A nanobody against a cytochrome c domain-containing protein from Bdellovibrio

The target is the cytochrome c domain-containing protein from Bdellovibrio.

Target sequence: MKQHRAILSTLGLLLILCAPTTHAEMPPSTPARIEAGKALYQKNCLACHGEKGDGAGPAGKMMKPKPRDFKHATFVNGDKPENVLKTIGDGIPGTAMAPFKTLSEDERASLAYYVLFLKNGK

Starting nanobody sequence: QVQLVESGGGLVQAGGSLRLSCAASGSVSDIYYTGWYRQAPGKQRELVAAILPFDLKVYADSVKGRFTLSRDNAKNTVYLQMNSLKPEDTAVYYCNVYSTGEYWGQGTQVTVSS

In silico complex, binder last:
Amino acid sequence: MKQHRAILSTLGLLLILCAPTTHAEMPPSTPARIEAGKALYQKNCLACHGEKGDGAGPAGKMMKPKPRDFKHATFVNGDKPENVLKTIGDGIPGTAMAPFKTLSEDERASLAYYVLFLKNGK
Amino acid sequence: QVQLVESGGGLVQAGGSLRLSCAASGSVSDIYYTGWYRQAPGKQRELVAAILPFDLKVYADSVKGRFTLSRDNAKNTVYLQMNSLKPEDTAVYYCNVYSTGEYWGQGTQVTVSS
Repeated sequence: MKQHRAILSTLGLLLILCAPTTHAEMPPSTPARIEAGKALYQKNCLACHGEKGDGAGPAGKMMKPKPRDFKHATFVNGDKPENVLKTIGDGIPGTAMAPFKTLSEDERASLAYYVLFLKNGK
Repeated sequence: QVQLVESGGGLVQAGGSLRLSCAASGSVSDIYYTGWYRQAPGKQRELVAAILPFDLKVYADSVKGRFTLSRDNAKNTVYLQMNSLKPEDTAVYYCNVYSTGEYWGQGTQVTVSS
């Protein structure tokens, strides 16, 4: 009866393989995600930030401070995808950039990638 | 498609009040922005007040505290209550919306006499 020796060792190893390491990261930037982000941007952001993200939306000049021009202004909370995601969710206190908490985190991630798409000119 | 009808303009004495209405019809569930603009003779059209996402209401400095936006969702109508009117408020007032495109009403005249 020499075939029972290894079964217990392999069961312990399978539990280690189930460690999720990717749930805290941004989802991948894909063309489909950029397109979803564009649709959300039109509905939620364009009126202030403008179609091109230049801060020249129809309401933009009434804002104090002015809406960020994504290409030319420094992102005060950082310009990595996770920073932009957090800014969209939290808003910017003392400004008209309100928290977008009615959007899901996945929707806000799509917005973050579209904002960065506008910033980078691609 | 969205169609817009402004109403409520007229002649009023300085210090008086008017209530403008912008009634929207057609594809109204897709509206993301409603703005009131005005154009005085010889002037460029200017934004007066707007309803933004999450019902955020913004006003030009020249009208803050005197003008108030409201909305009746059952009638798809946005109102501009204009109080303490001044001769400088004399203009044609236009409603503007964004949805699948940009749409404008025909305008309503507001005249404030001294």

Every structure and every effect on binding described here is computed; none has been measured.

1. Problem: The baseline is the starting nanobody. Position 53 lies in CDR2, the second binding loop, and holds a proline. Consider the change Pro53Val. Relative to the baseline, is this variant a tighter or a looser binder of the target?

Solution: Neither; the predicted affinity matches the baseline, which stays as it is. In the baseline, the binder's Pro53 packs against the target's Asn44. Val53 makes only light contact with the target's Lys43, Asn44 and Phe100. Elsewhere, the binder's Tyr98 loses its packing on the target's Leu46 and Pro58. The contacts alone would suggest a loss, so they do not explain the even result.

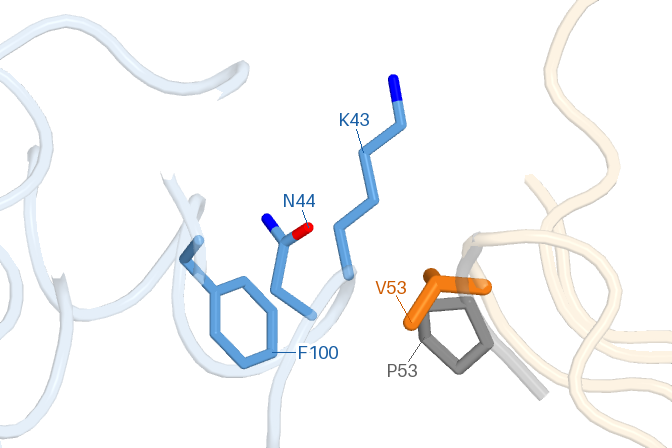
Close-up of Pro53Val, with the old side chain in gray, the new one in orange and the target's Lys43, Asn44 and Phe100 in blue. Throughout, dashed lines are the polar contacts of just the one model drawn; the text follows the consensus of the predictions, so the two can differ.

2. Problem: Keep Pro53Val and add two changes: Phe54Arg, next door in CDR2, and Glu102Arg, in CDR3. Were the binder to carry Pro53Val/Phe54Arg/Glu102Arg, how would it fare against the target relative to the baseline?

Solution: Likely far better, so this variant becomes the new baseline. Phe54 packs on the target's Phe100 and Thr102; Arg54 keeps Phe100 and adds a side-chain hydrogen bond to the backbone of the target's Pro99. Glu102 has no steady partner, whereas Arg102 forms a salt bridge with the target's Glu51. Val53 still touches Lys43 and Asn44 only lightly. The binder's Leu52 gains packing on Ala47, while its Val58 loses Met63. The new pairing of opposite charges plausibly helps, but the three changes arrive together and their shares cannot be separated.

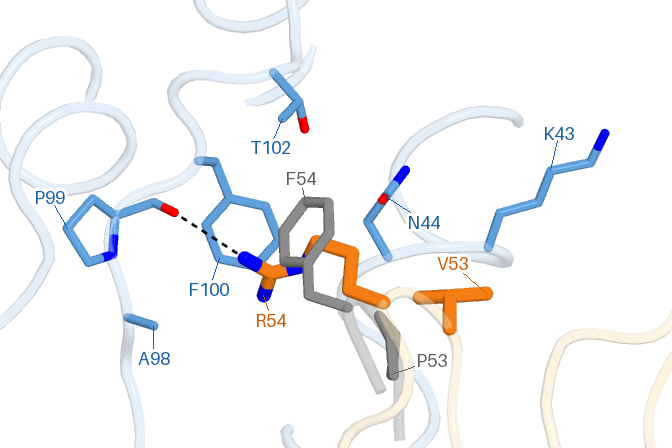
Close-up of Pro53Val and Phe54Arg, with the target's Lys43, Asn44, Ala98, Pro99, Phe100 and Thr102.

3. Problem: The next variant changes all three binding loops at once: Tyr32Arg in CDR1, Leu52Asp in CDR2 and Tyr98Leu in CDR3. Is Tyr32Arg/Leu52Asp/Tyr98Leu likely to strengthen binding?

Solution: No, it probably weakens it greatly, and the baseline stands. There, Tyr32 packs on the target's Gln42 and Lys43, Leu52 on Ala47 and Ala59, and Tyr98 on Leu46 and Pro58. For the variant, the model finds no placement reliable enough to read new contacts from. One likely contributor is that Arg32 would bring a positive charge to the already positive Lys43, though the combination hides which change matters most.

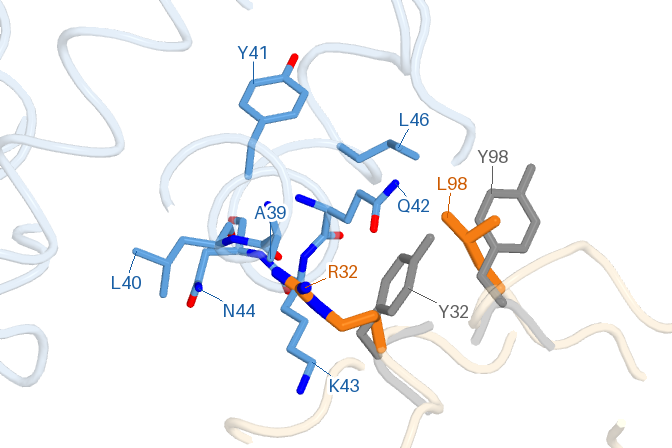
Close-up of Tyr32Arg and Tyr98Leu, the variant laid onto the earlier design's pose, with the target's Gln42, Lys43, Asn44 and Leu46 among the residues drawn.

4. Problem: Now revisit the three positions that set the baseline apart from the starting design, with new residues at each: Val53Ser and Arg54Asn in CDR2, and Arg102Asp in CDR3. Is binding gained or reduced with Val53Ser/Arg54Asn/Arg102Asp?

Solution: Reduced, and by a large margin in the prediction; the baseline is kept. It has Val53 lightly touching the target's Lys43 and Asn44, Arg54 bonded to the backbone of Pro99 and packed on Phe100, and Arg102 in a salt bridge with Glu51. The variant has no dependable modelled pose, so its own contacts are unknown. Asp102 would place a negative charge where the target already has one in Glu51, which probably hurts, but the other two changes may share the blame.

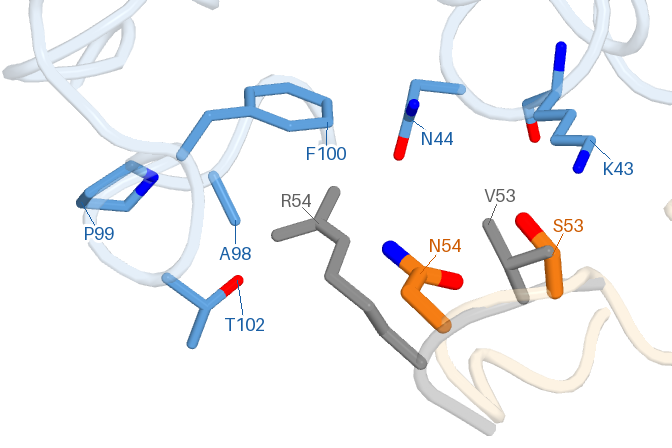
Close-up of Val53Ser and Arg54Asn, the variant laid onto the earlier design's pose, with the target's Lys43, Asn44, Pro99 and Phe100 among the residues drawn.

5. Problem: Leu52 sits in CDR2, just before Val53. Take the single change Leu52Pro. How does this variant stack up against the baseline on binding?

Solution: Ahead of it, by a plain margin in the prediction, and so it becomes the new baseline. Leu52 packs on the target's Ala47 and Ala59; Pro52 keeps Ala59 and exchanges Ala47 for Cys48. Its neighbors also gain: Val53 now packs firmly on Asn44 and Phe100, and the binder's Leu56 reaches Ala96. Proline is the most rigid residue, so it may hold the loop in a shape that suits these neighbors.

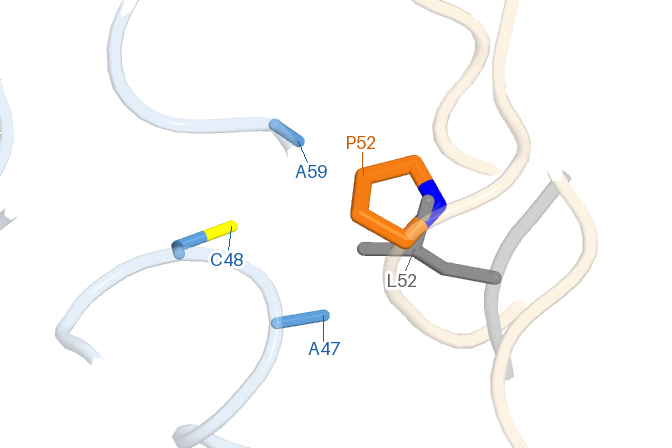
Close-up of Leu52Pro, with the target's Ala47, Cys48 and Ala59.

6. Problem: Three consecutive CDR2 residues change together: Pro52Val, Val53His and Arg54Phe. Relative to the baseline, is the Pro52Val/Val53His/Arg54Phe variant a tighter or a looser binder of the target?

Solution: Looser, according to the prediction, and the baseline remains. Pro52 packs on the target's Cys48 and Ala59, but Val52 packs on Ala47 instead. Val53 packs on Asn44 and Phe100, while His53 only grazes Lys43 and Asn44. Phe54 still packs on Phe100 but loses the hydrogen bond to the backbone of Pro99, because its side chain has no polar group to make one. That loss may matter, though the three effects are not separated here.

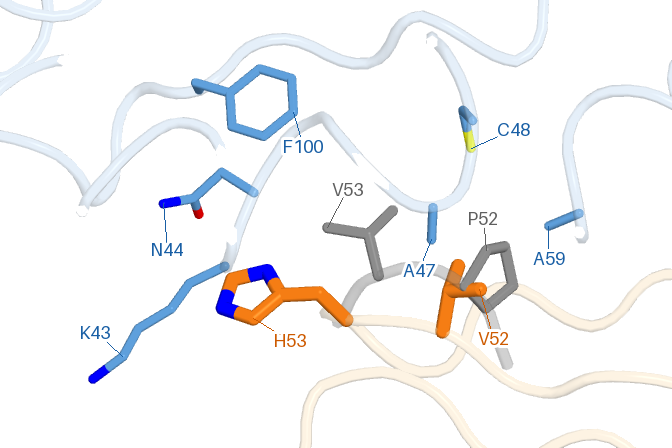
Close-up of Pro52Val and Val53His, with the target's Lys43, Asn44, Ala47, Cys48, Ala59 and Phe100.

7. Problem: Consider position 53 by itself, with the single CDR2 change Val53Ser. Were the binder to carry it, how would it fare against the target relative to the baseline?

Solution: Likely far worse, so the baseline holds. Val53 packs on the target's Asn44 and Phe100; Ser53 keeps only a light touch on Asn44. The damage spreads along the loop: Arg54 loses both its hydrogen bond to the backbone of Pro99 and its packing on Phe100, and Leu56 lets go of Ala96. Serine is smaller and more polar than valine, so it probably gives the loop too little greasy surface to rest on the target.

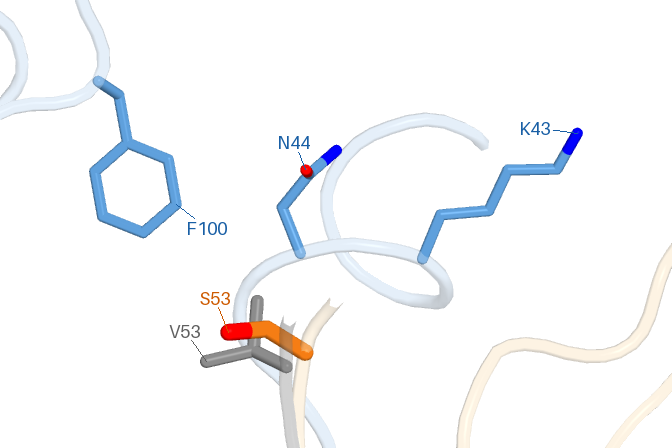
Close-up of Val53Ser, with the target's Lys43, Asn44 and Phe100.

8. Problem: One change falls in CDR1, Tyr33Leu, and two in CDR2, Val53Leu and Val58Glu. Is Tyr33Leu/Val53Leu/Val58Glu likely to strengthen binding?

Solution: No, it probably weakens it severely, and the baseline is unchanged. There, Tyr33 packs on the target's Ala47 and Pro58, Val53 on Asn44 and Phe100, and Val58 on Met62. The variant yields no trustworthy modelled arrangement, so nothing can be said of its new contacts. Glu58 would set a charge against the nonpolar Met62, a likely poor match, but the trial cannot isolate it from the two leucines.

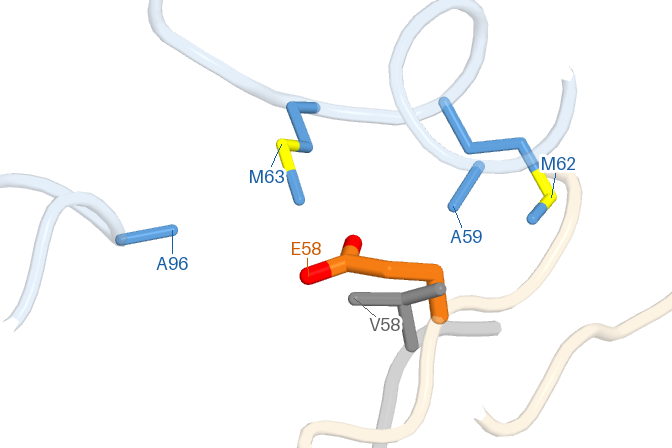
Close-up of Val58Glu, with the target's Ala59, Met62, Met63 and Ala96.

9. Problem: Tyr59 sits near the end of CDR2. The change Tyr59Phe removes its hydroxyl group and keeps the aromatic ring. Is binding gained or reduced with Tyr59Phe?

Solution: Neither; it is predicted to be about unchanged, and the baseline stays. Tyr59 makes only slight contact with the target's Met62, and Phe59 does the same. The hydroxyl seems to contribute little here, as might be expected beside a nonpolar methionine.

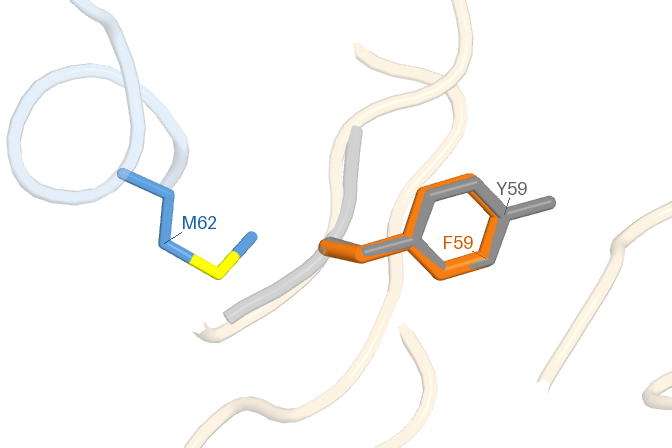
Close-up of Tyr59Phe, with the target's Met62.

10. Problem: Return to position 52 in CDR2 with one change, Pro52Ile, which swaps a ring for a bulkier, more flexible nonpolar side chain. How does the Pro52Ile variant stack up against the baseline on binding?

Solution: Behind it, in the prediction, so the baseline is retained. Pro52 packs on the target's Cys48 and Ala59, whereas Ile52 packs on Ala47. Val53 shifts too, gaining Lys43 but losing Phe100, and Leu56 loses Ala96. Both residues are nonpolar, so greasiness alone does not account for the difference; proline's rigidity is the likelier reason.

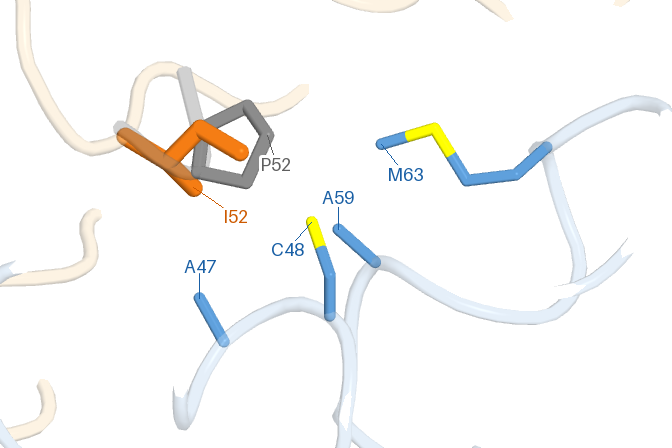
Close-up of Pro52Ile, with the target's Ala47, Cys48, Ala59 and Met63.

11. Problem: In CDR1, the change Tyr32Phe again takes away a hydroxyl and leaves the ring. Relative to the baseline, is the Tyr32Phe variant a tighter or a looser binder of the target?

Solution: Neither; the modelled affinity is about the same, and the baseline does not move. Tyr32 packs on the target's Gln42 and Lys43, and Phe32 packs on the same pair. The aromatic ring probably does the work at this position, with the hydroxyl adding little.

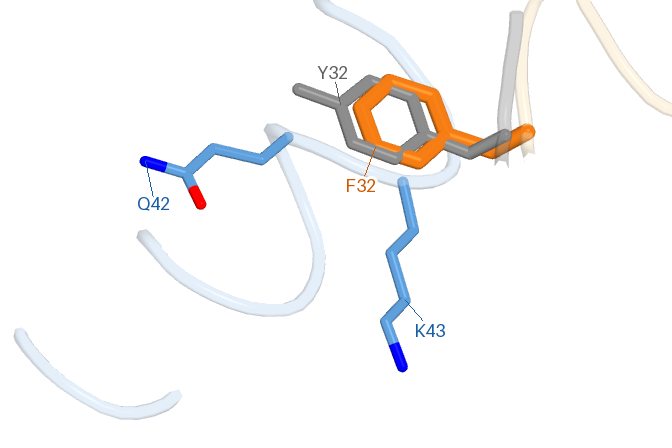
Close-up of Tyr32Phe, with the target's Gln42 and Lys43.

12. Problem: Here Tyr33Ser in CDR1 joins Pro52Val and Val58Arg in CDR2. Were the binder to carry Tyr33Ser/Pro52Val/Val58Arg, how would it fare against the target relative to the baseline?

Solution: Likely far worse, and the baseline carries on. In it, Tyr33 packs on the target's Ala47 and Pro58, Pro52 on Cys48 and Ala59, and Val58 on Met62. The model offers no pose for the variant that can be relied on. Ser33 is much smaller than tyrosine and would probably leave part of that surface uncovered, but the result belongs to all three changes together.

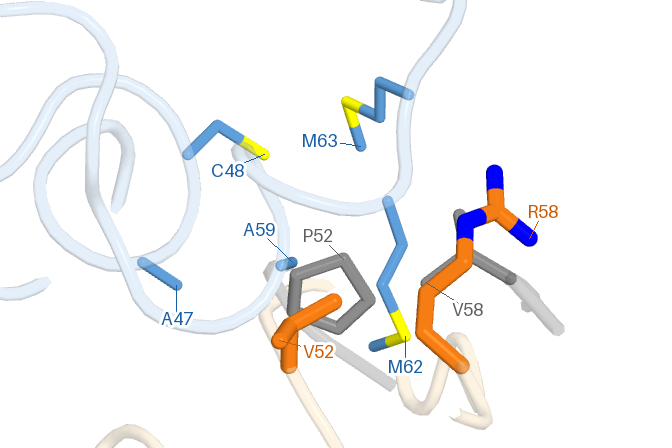
Close-up of Pro52Val and Val58Arg, with the target's Ala47, Cys48, Ala59, Met62 and Met63.

13. Problem: Leu56, also in CDR2, becomes a larger aromatic residue through the single change Leu56Phe. Is Leu56Phe likely to strengthen binding?

Solution: No, it probably weakens it, and the baseline stays in place. Leu56 packs on the target's Ala96; Phe56 keeps that contact and adds Met63. On contacts alone the variant looks richer, so they do not explain the predicted loss. The bulkier ring may simply fit less comfortably, but that is a guess.

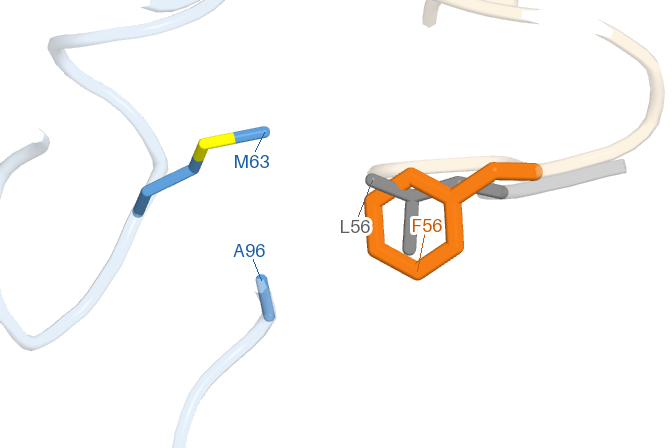
Close-up of Leu56Phe, with the target's Met63 and Ala96.

14. Problem: Position 58 in CDR2 is now tested alone, with Val58Asn replacing a nonpolar side chain by a polar one. Is binding gained or reduced with Val58Asn?

Solution: Reduced, and heavily, by the model's estimate; the baseline is kept. Val58 packs on the target's Met62. With Asn58, no convincing placement of the binder emerges, so the replacement contacts cannot be described. A polar amide is probably a poor partner for the nonpolar methionine, and here no other change shares the blame.

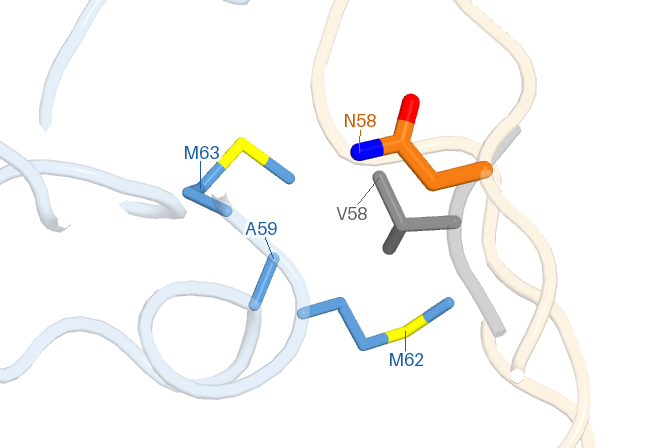
Close-up of Val58Asn, with the target's Ala59, Met62 and Met63.

15. Problem: Tyr32Leu in CDR1 combines with Pro52Glu and Tyr59Leu in CDR2. How does the Tyr32Leu/Pro52Glu/Tyr59Leu variant stack up against the baseline on binding?

Solution: Far behind it, in the prediction, so the baseline survives. There, Tyr32 packs on the target's Gln42 and Lys43, Pro52 on Cys48 and Ala59, and Tyr59 lightly meets Met62. The variant's modelled position is too uncertain to interpret. Glu52 would bring a charge to a largely nonpolar patch, which is a plausible cause, though not one this trial can single out.

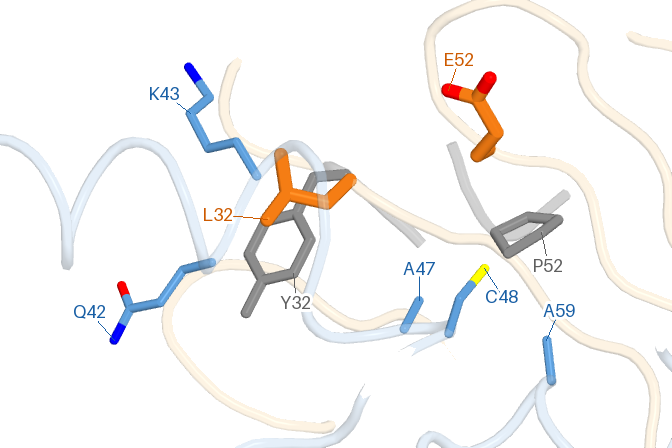
Close-up of Tyr32Leu and Pro52Glu, the variant laid onto the earlier design's pose, with the target's Gln42, Lys43, Ala47, Cys48 and Ala59.

16. Problem: Finally, Arg102 in CDR3 gives up its charge for an aromatic ring in the single change Arg102Phe. Relative to the baseline, is this variant a tighter or a looser binder of the target?

Solution: Looser, as predicted, and the baseline stands. Arg102 forms a salt bridge with the target's Glu51; Phe102 packs on Pro58 instead. Other contacts fall away: Tyr32 loses Gln42, Leu56 loses Ala96 and Tyr98 loses Pro58. An uncharged ring cannot pair with Glu51, and that lost attraction probably accounts for part of the decline.

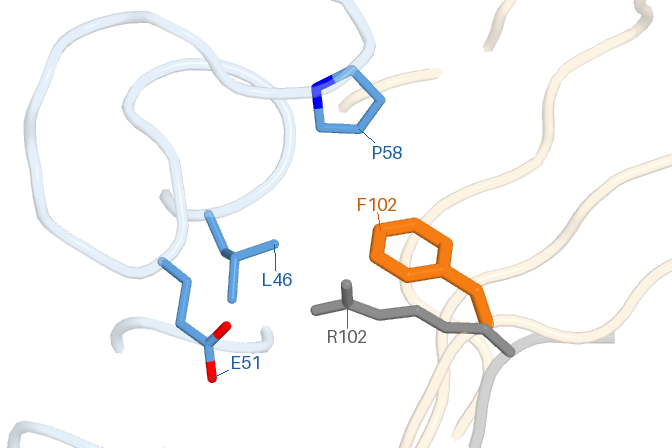
Close-up of Arg102Phe, with the target's Leu46, Glu51 and Pro58.

The best design overall is therefore the starting nanobody with Leu52Pro/Pro53Val/Phe54Arg/Glu102Arg, predicted to bind far better than the start.

Final nanobody sequence: QVQLVESGGGLVQAGGSLRLSCAASGSVSDIYYTGWYRQAPGKQRELVAAIPVRDLKVYADSVKGRFTLSRDNAKNTVYLQMNSLKPEDTAVYYCNVYSTGRYWGQGTQVTVSS

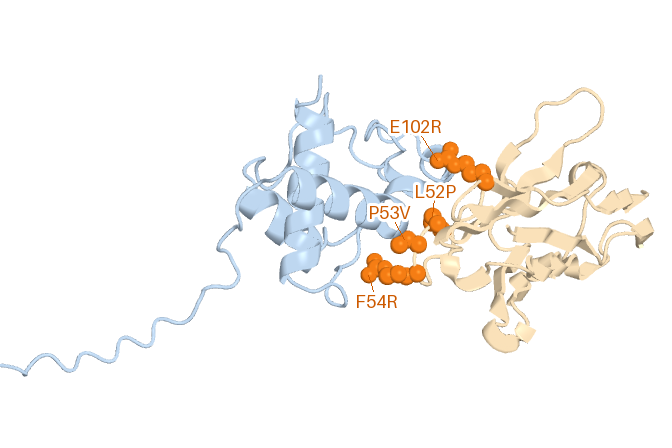
The whole final complex, with the target in pale blue, the binder in pale orange and the side chains that differ from the start as orange spheres.

What does this target want from a binder? The predictions favor a mostly nonpolar surface with a few well-placed polar contacts. In CDR2, they favor proline at 52 over leucine or isoleucine, and valine at 53 over serine, though proline at 53 did equally well in the starting design. Leucine at 56 is preferred to phenylalanine. Position 58 should stay nonpolar to face the target's Met62: asparagine alone is predicted to be very costly, and the variants with glutamate or arginine there also fare badly, in company with other changes.

Arginine suits position 102, where it meets the target's Glu51; phenylalanine is predicted to be worse, and aspartate appears only in a failing combination. Arginine at 54 looks useful for reaching Pro99 and Phe100, but it was never tested apart from other changes. An aromatic ring serves at 32 and 59, with or without the hydroxyl. Tyr33 and Tyr98 appear worth keeping for their packing on the target's helix and Pro58, although they were changed only in combinations. Above all, the predictions advise against putting charged or polar side chains against the target's nonpolar patches, and against placing a charge beside a like charge.